User: The target is the polyhydroxyalkanoic acid system protein from Halieaceae.

Target sequence: MSDIRLSRTHSLSSEEREVVMSALVEYLVETLNATVKRSTDRVTFRGKGYGGHVTLDAGTVEGSVRLGGMMKPLKGVISREIGKVLDNYLGAP

Starting nanobody sequence: QVQLQESGGGLVQAGGSLRLSCAASGRTSGILTYGWFRQAPGKEREFVAAVFSVANKSYNADSVKGRFTISRDNAKNTVSLQMNSLKPEDTAVYYCAAAERITTTAEYFDYWGQGTQVTVSS

A model of the two together, with the target as the first chain:
Amino acid sequence: MSDIRLSRTHSLSSEEREVVMSALVEYLVETLNATVKRSTDRVTFRGKGYGGHVTLDAGTVEGSVRLGGMMKPLKGVISREIGKVLDNYLGAP
Amino acid sequence: QVQLQESGGGLVQAGGSLRLSCAASGRTSGILTYGWFRQAPGKEREFVAAVFSVANKSYNADSVKGRFTISRDNAKNTVSLQMNSLKPEDTAVYYCAAAERITTTAEYFDYWGQGTQVTVSS
């Protein structure tokens, strides 16, 4: 089971979706040093103490993140920060 | 909070080139998208190109793909639009714009420059 699950709607064009997914991959690889696998509308990632996926299709974004034991107490903080980033990238719901 | 100032517009013959520049000042740390838009007389403002601060990516509208290149210089805090193979249809006022989100839709850009005229003669 994932520790963090997020889902929301959006109205991004296909070009805007590509930018968001590319930005996510760049952040995961370059800032968080994660291993990333990307398909058309999905990014799967794994790093030290965490892993998960993000799916961004034509009307929704869905994310699932699993946290290792040392990171589990930070679940609330991490969830809030992900929400802020989504609001910034996608616009507030 | 963010001020944008365009320069580099002018008159150029078809087939020619022109480089637009946009100086950004103020509280730029929250900007995720810099873009260029254009508006010809009697037409709606049209997206031209964008560069994104978080993805190191740029996108061009289909009408300018392969001819225009947007770039950003973080050290000088400027955004440029290199326009090659210019056509009379490219004649418009060109606007620099900035947004605090990832977008190519004019409605979501928070800050706009005053515009610079580009005229392409046949």

Reply: All structures and effects described here are computed, and none comes from a binding experiment.

User: Numbering each chain sequentially, what comes of changing the nanobody's R to P at position 101, I to E at 102 and T to P at 103?

Reply: The modelled interaction gets weaker, so the starting design remains the baseline. There, R101 hydrogen-bonds to the backbone of target L90, and I102 nestles against target V19, V20 and Y89. The variant has no reliable placement, but a charge in that hydrophobic patch and two prolines constraining CDR3 are plausible liabilities.

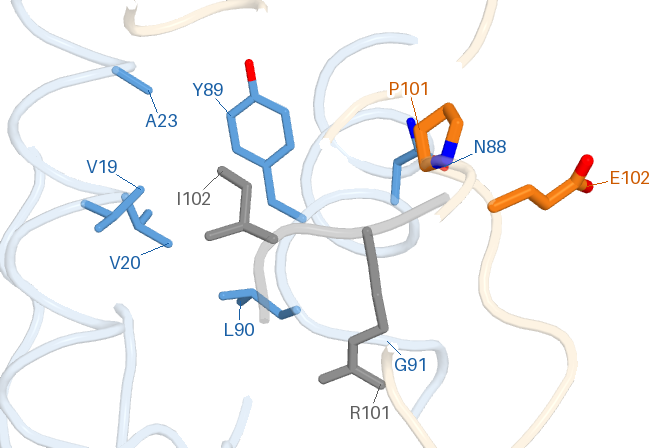
R to P at 101 and I to E at 102, overlaid on the baseline pose near target V19, Y89 and L90, with old side chains gray, new ones orange and target residues blue. Only one of the repeated predictions is pictured each time, with dashes for its possible hydrogen bonds; the text goes by what most predictions agree on, which may be fewer bonds.

User: What about F to V at position 52, T to H at 103 and T to N at 105?

Reply: This combination is expected to reduce affinity and is dropped. In the baseline, F52 rests on target V19, while T105 hydrogen-bonds to target E16 and T103 grazes it. Valine may cover V19 less well, though the new binding geometry is uncertain.

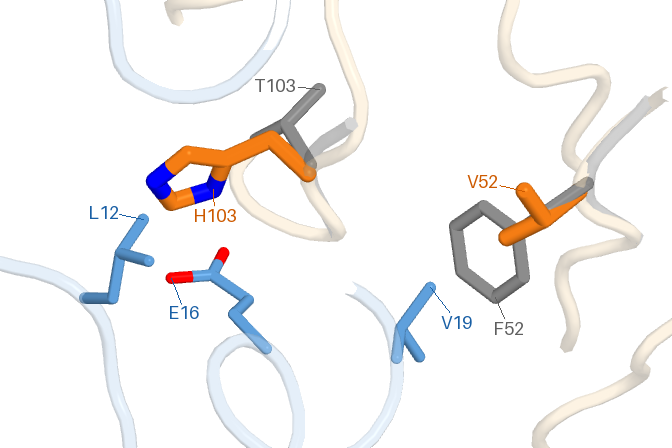
F to V at 52 and T to H at 103, overlaid on the baseline pose near target E16 and V19.

User: And V to M at position 54?

Reply: It is predicted to destabilize the complex, so V54 stays. This CDR2 valine fits against target A23 and Y89. Methionine yields no dependable pose; perhaps its longer, flexible chain suits that spot less than a compact one.

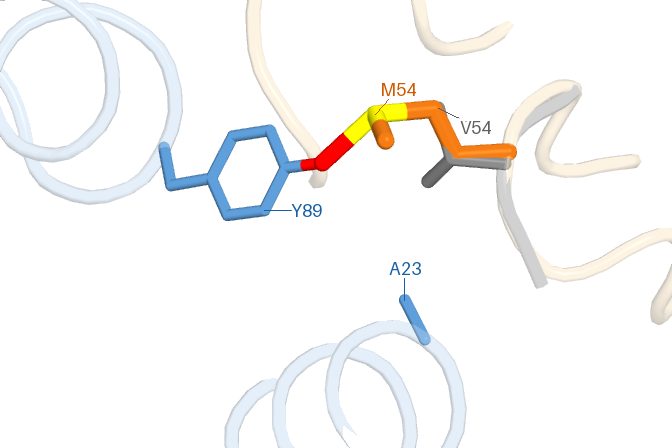
V to M at 54, with target A23 and Y89.

User: How does K to M at position 57 fare with E to H at 100?

Reply: The modelled interaction weakens, and neither is kept. Baseline K57 lies against target S22, and E100 only brushes target N88. Both changes remove a charge, but without a credible pose the cause is unclear.

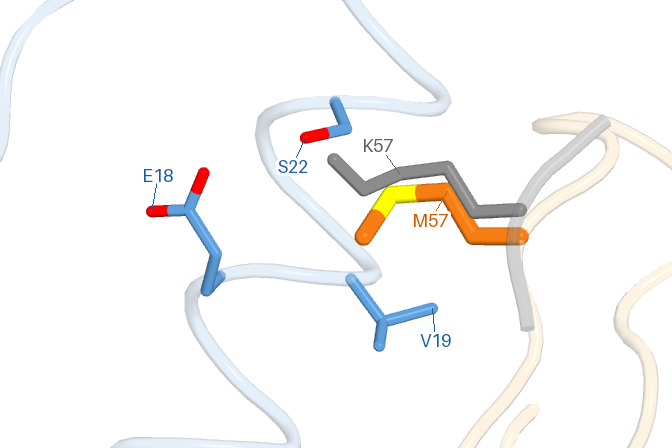
K to M at 57, with target E18, V19 and S22.

User: What does T to Y at position 103 do?

Reply: Predicted affinity is essentially unchanged, and the baseline stands. Where threonine skims target E16, tyrosine reaches target S11, L12 and L90 and hydrogen-bonds to the L90 backbone. Binder R101 loses its own bond to that backbone, so gain and loss may cancel.

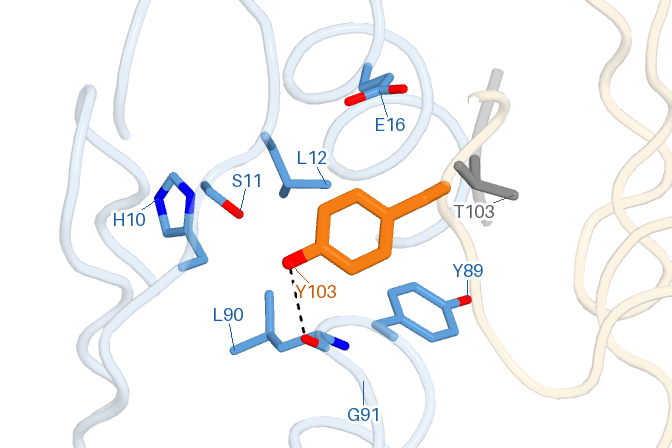
T to Y at 103, with target S11, L12, E16 and L90.

User: Suppose we change L to V at position 32, F to L at 52 and R to K at 101?

Reply: Affinity is expected to fall, so all three are discarded. The original residues meet target N88 and Y89, V19, and L90, respectively. Each replacement is chemically similar but smaller and might fall short of its partner, although the model cannot place this variant with confidence.

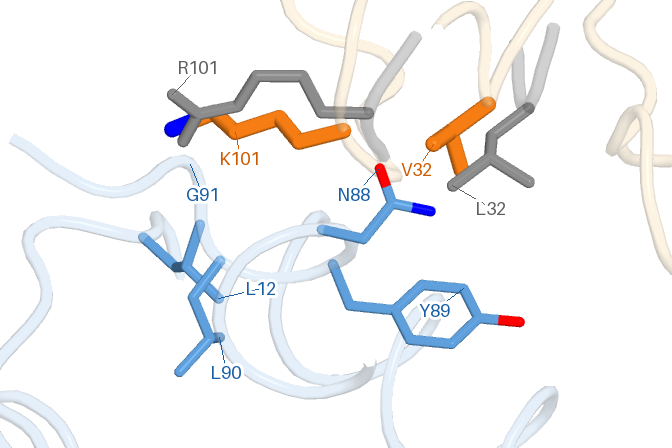
L to V at 32 and R to K at 101, with target N88, Y89 and L90.

User: What happens with F to R at position 52 and I to L at 102?

Reply: The pair is predicted to destabilize the complex and is set aside. Binder F52 and I102 both touch target V19. Arginine brings charge to this nonpolar surface and leucine shifts the side chain's branch point; either could matter, but no clear pose emerges.

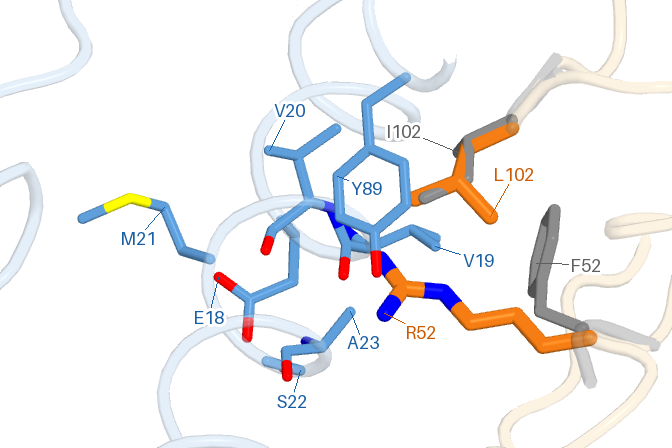
F to R at 52 and I to L at 102, overlaid on the baseline pose near target V19, V20 and Y89.

User: How about V to M at position 54 with R to F at 101?

Reply: The modelled interaction gets weaker, leaving the baseline as it is. The pose is unresolved, but phenylalanine's side chain cannot donate a hydrogen bond to target L90. Since M54 is unfavorable alone, the loss cannot be assigned to F101.

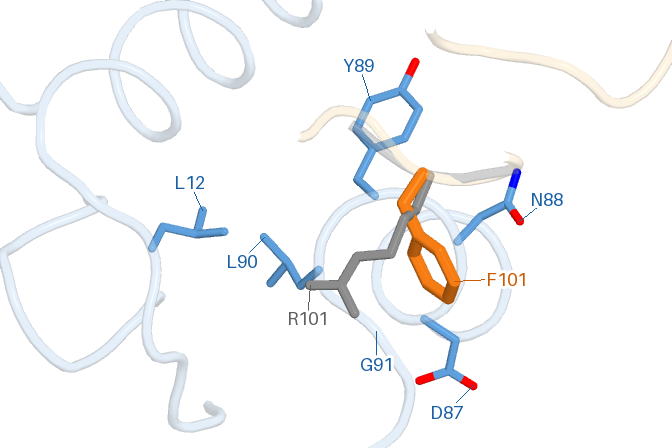
R to F at 101, overlaid on the baseline pose near target N88, Y89 and L90.

User: What follows from L to I at position 32, T to A at 103 and Y to H at 108?

Reply: These changes are expected to enhance affinity greatly, and they form the new baseline. Binder Y108 has no consistent contact, whereas H108 touches target E16 and hydrogen-bonds to it and to the backbone of target S11. Binder R101 trades its L90 bond for a hydrogen bond to S11 and a salt bridge with E16, and binder T104 now leans on E16 too.

In CDR1, I32 keeps target N88 but loses Y89, while A103 in CDR3 still only grazes E16. The polar network around that glutamate probably explains the gain, though this round cannot separate the three changes.

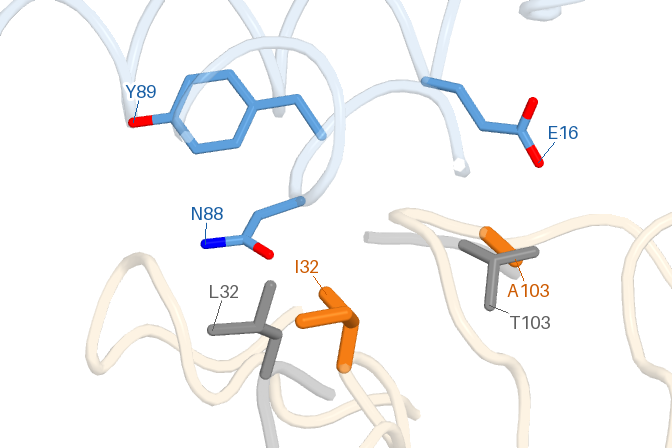
L to I at 32 and T to A at 103, with target E16, N88 and Y89.

User: What is the effect of R to I at position 101?

Reply: The modelled interaction gets much weaker, so R101 stays. Isoleucine settles against target Y89 and L90 but gives up the S11 hydrogen bond and E16 salt bridge. Binder T105 gains a bond to E16, while binder A55 loses target A23. Hydrophobic contact apparently cannot replace arginine's charge pairing.

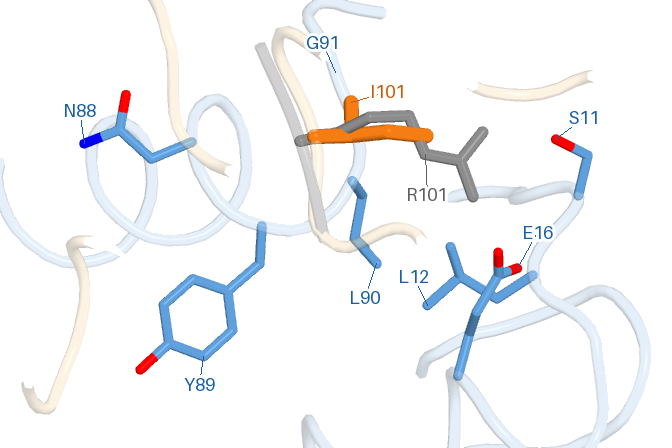
R to I at 101, with target S11, E16, Y89 and L90.

User: And R to N at position 101 with A to K at 103?

Reply: This is predicted to destabilize the complex severely, and neither change is retained. Asparagine is short and neutral, so it cannot reproduce the salt bridge to target E16. A lysine nearby evidently fails to compensate, though its contacts cannot be trusted.

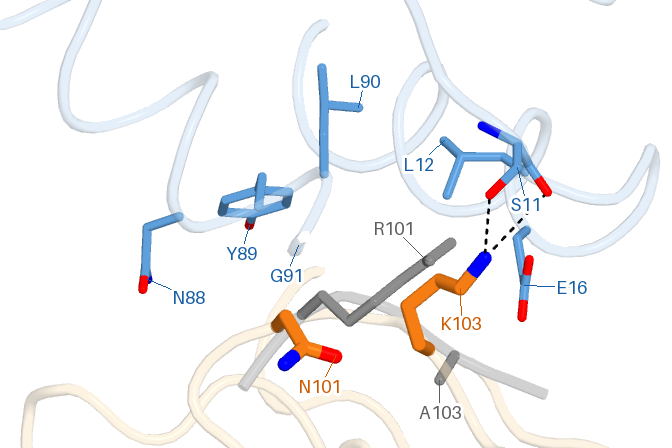
R to N at 101 and A to K at 103, with target S11, E16 and L90.

User: What do K to M at position 57 and Y to Q at 59 give?

Reply: The modelled interaction gets stronger, and both enter the baseline. M57 keeps contact with target S22 and adds A23, a reasonable match for a nonpolar chain. Y59 touches and hydrogen-bonds to target E15 in the previous baseline; Q59 gives that up and just brushes target V19. Binder T105 gains a hydrogen bond to target E16. Neither change is isolated, and M57 also appears in a losing pair, so context may matter.

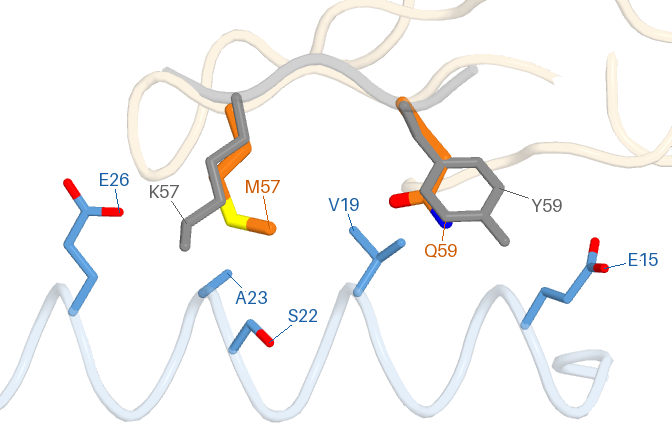
K to M at 57 and Y to Q at 59, with target E15, V19, S22 and A23.

User: What about A to I at position 55, Q to I at 59 and I to W at 102?

Reply: A large drop in affinity is expected, and the baseline holds. Binder A55 sits against target A23, while I102 fits among target V19, V20 and Y89 and shares a backbone hydrogen bond with Y89. Bulkier residues may crowd these sites, but there is no convincing pose to confirm it.

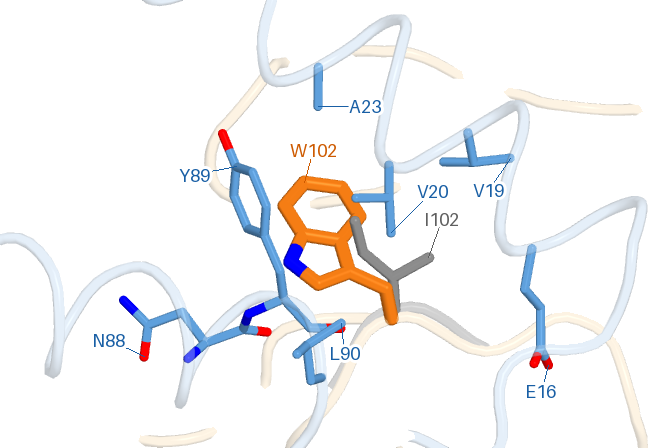
I to W at 102, overlaid on the baseline pose near target V19, V20 and Y89.

User: How do I to L at position 32, M to K at 57 and H to Y at 108 turn out?

Reply: These reversions are predicted to destabilize the complex greatly and are not adopted. They replace the residues touching target N88, S22 and A23, and E16, and leave the placement uncertain. Losing histidine's bond to E16 is one possible cause.

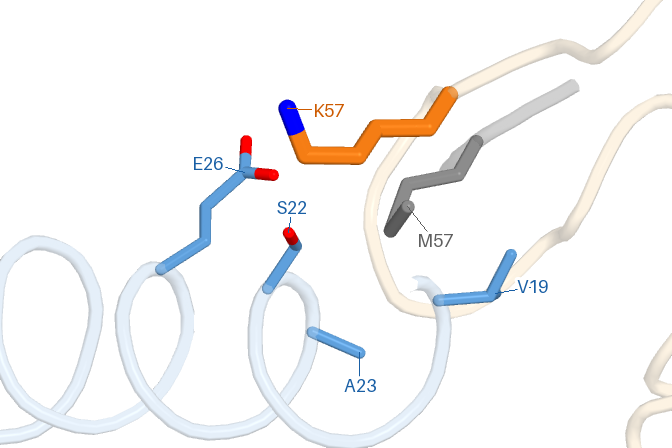
M to K at 57, with target S22 and A23.

User: And A to T at position 103?

Reply: The modelled interaction becomes far weaker, with no reliable pose, so A103 stays. Alanine hardly touches target E16, and contacts do not explain the result. Tyrosine is tolerated here in the starting design, so this may reflect the current loop's shape more than a general size limit.

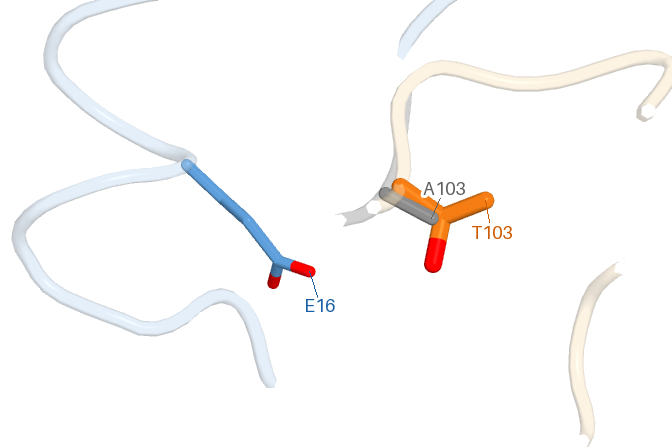
A to T at 103, with target E16.

User: What does N to S at position 56 do?

Reply: It is expected to enhance affinity and joins the baseline. N56 has no persistent contact in the preceding design, whereas S56 hydrogen-bonds to target E26 through both backbone and side chain. A short hydroxyl side chain seems well placed for that carboxylate, outweighing binder M57's lost contact with target A23.

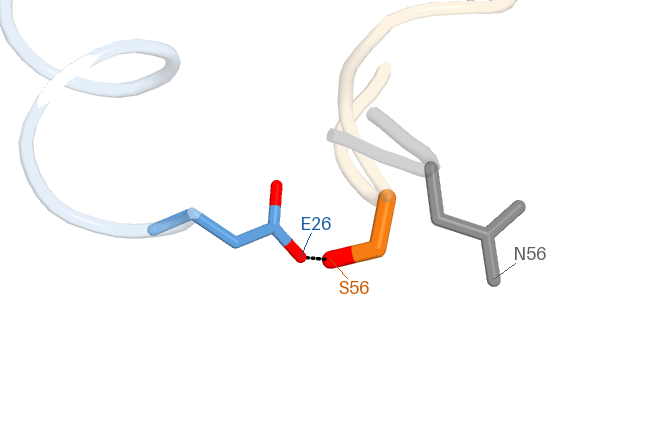
N to S at 56, with target E26.

User: Which design comes out best overall?

Reply: The one carrying I32, S56, M57, Q59, A103 and H108. Its modelled interaction is far stronger than the starting design's, and its interface is predicted with confidence.

Final sequence: QVQLQESGGGLVQAGGSLRLSCAASGRTSGIITYGWFRQAPGKEREFVAAVFSVASMSQNADSVKGRFTISRDNAKNTVSLQMNSLKPEDTAVYYCAAAERIATTAEHFDYWGQGTQVTVSS

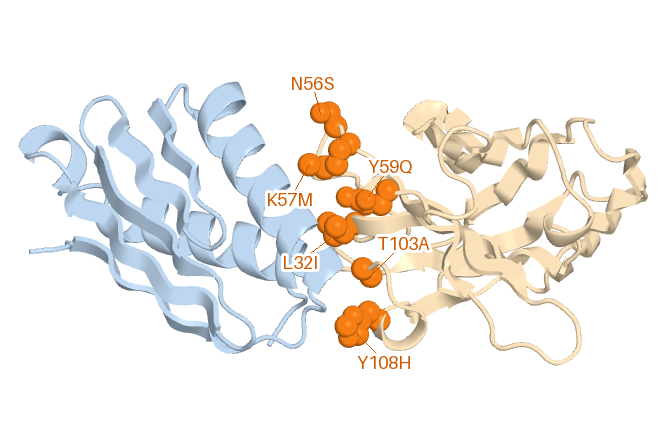
The final complex, with the target pale blue, the binder pale orange and side chains that differ from the start as orange spheres.

User: What does this target want from a binder?

Reply: The predictions favor hydrogen-bond donors at two target glutamates, with fitted nonpolar residues between them. Target E16 takes a salt bridge from binder R101 and hydrogen bonds from H108, T104 and T105. Target E26 suits a small donor such as binder S56.

The target's V19, V20, A23 and Y89 favor hydrophobic partners: binder I102, aromatic F52, compact V54 and small A55. Binder I32, M57 and Q59 complete the interface at target N88, S22 and V19.

The predictions argue against removing the arginine at 101, putting methionine at 54 or restoring threonine at 103. Charge at 52 or 102, extra bulk at 55 or 102, and prolines in CDR3 also look unfavorable, though that evidence comes only from combined changes.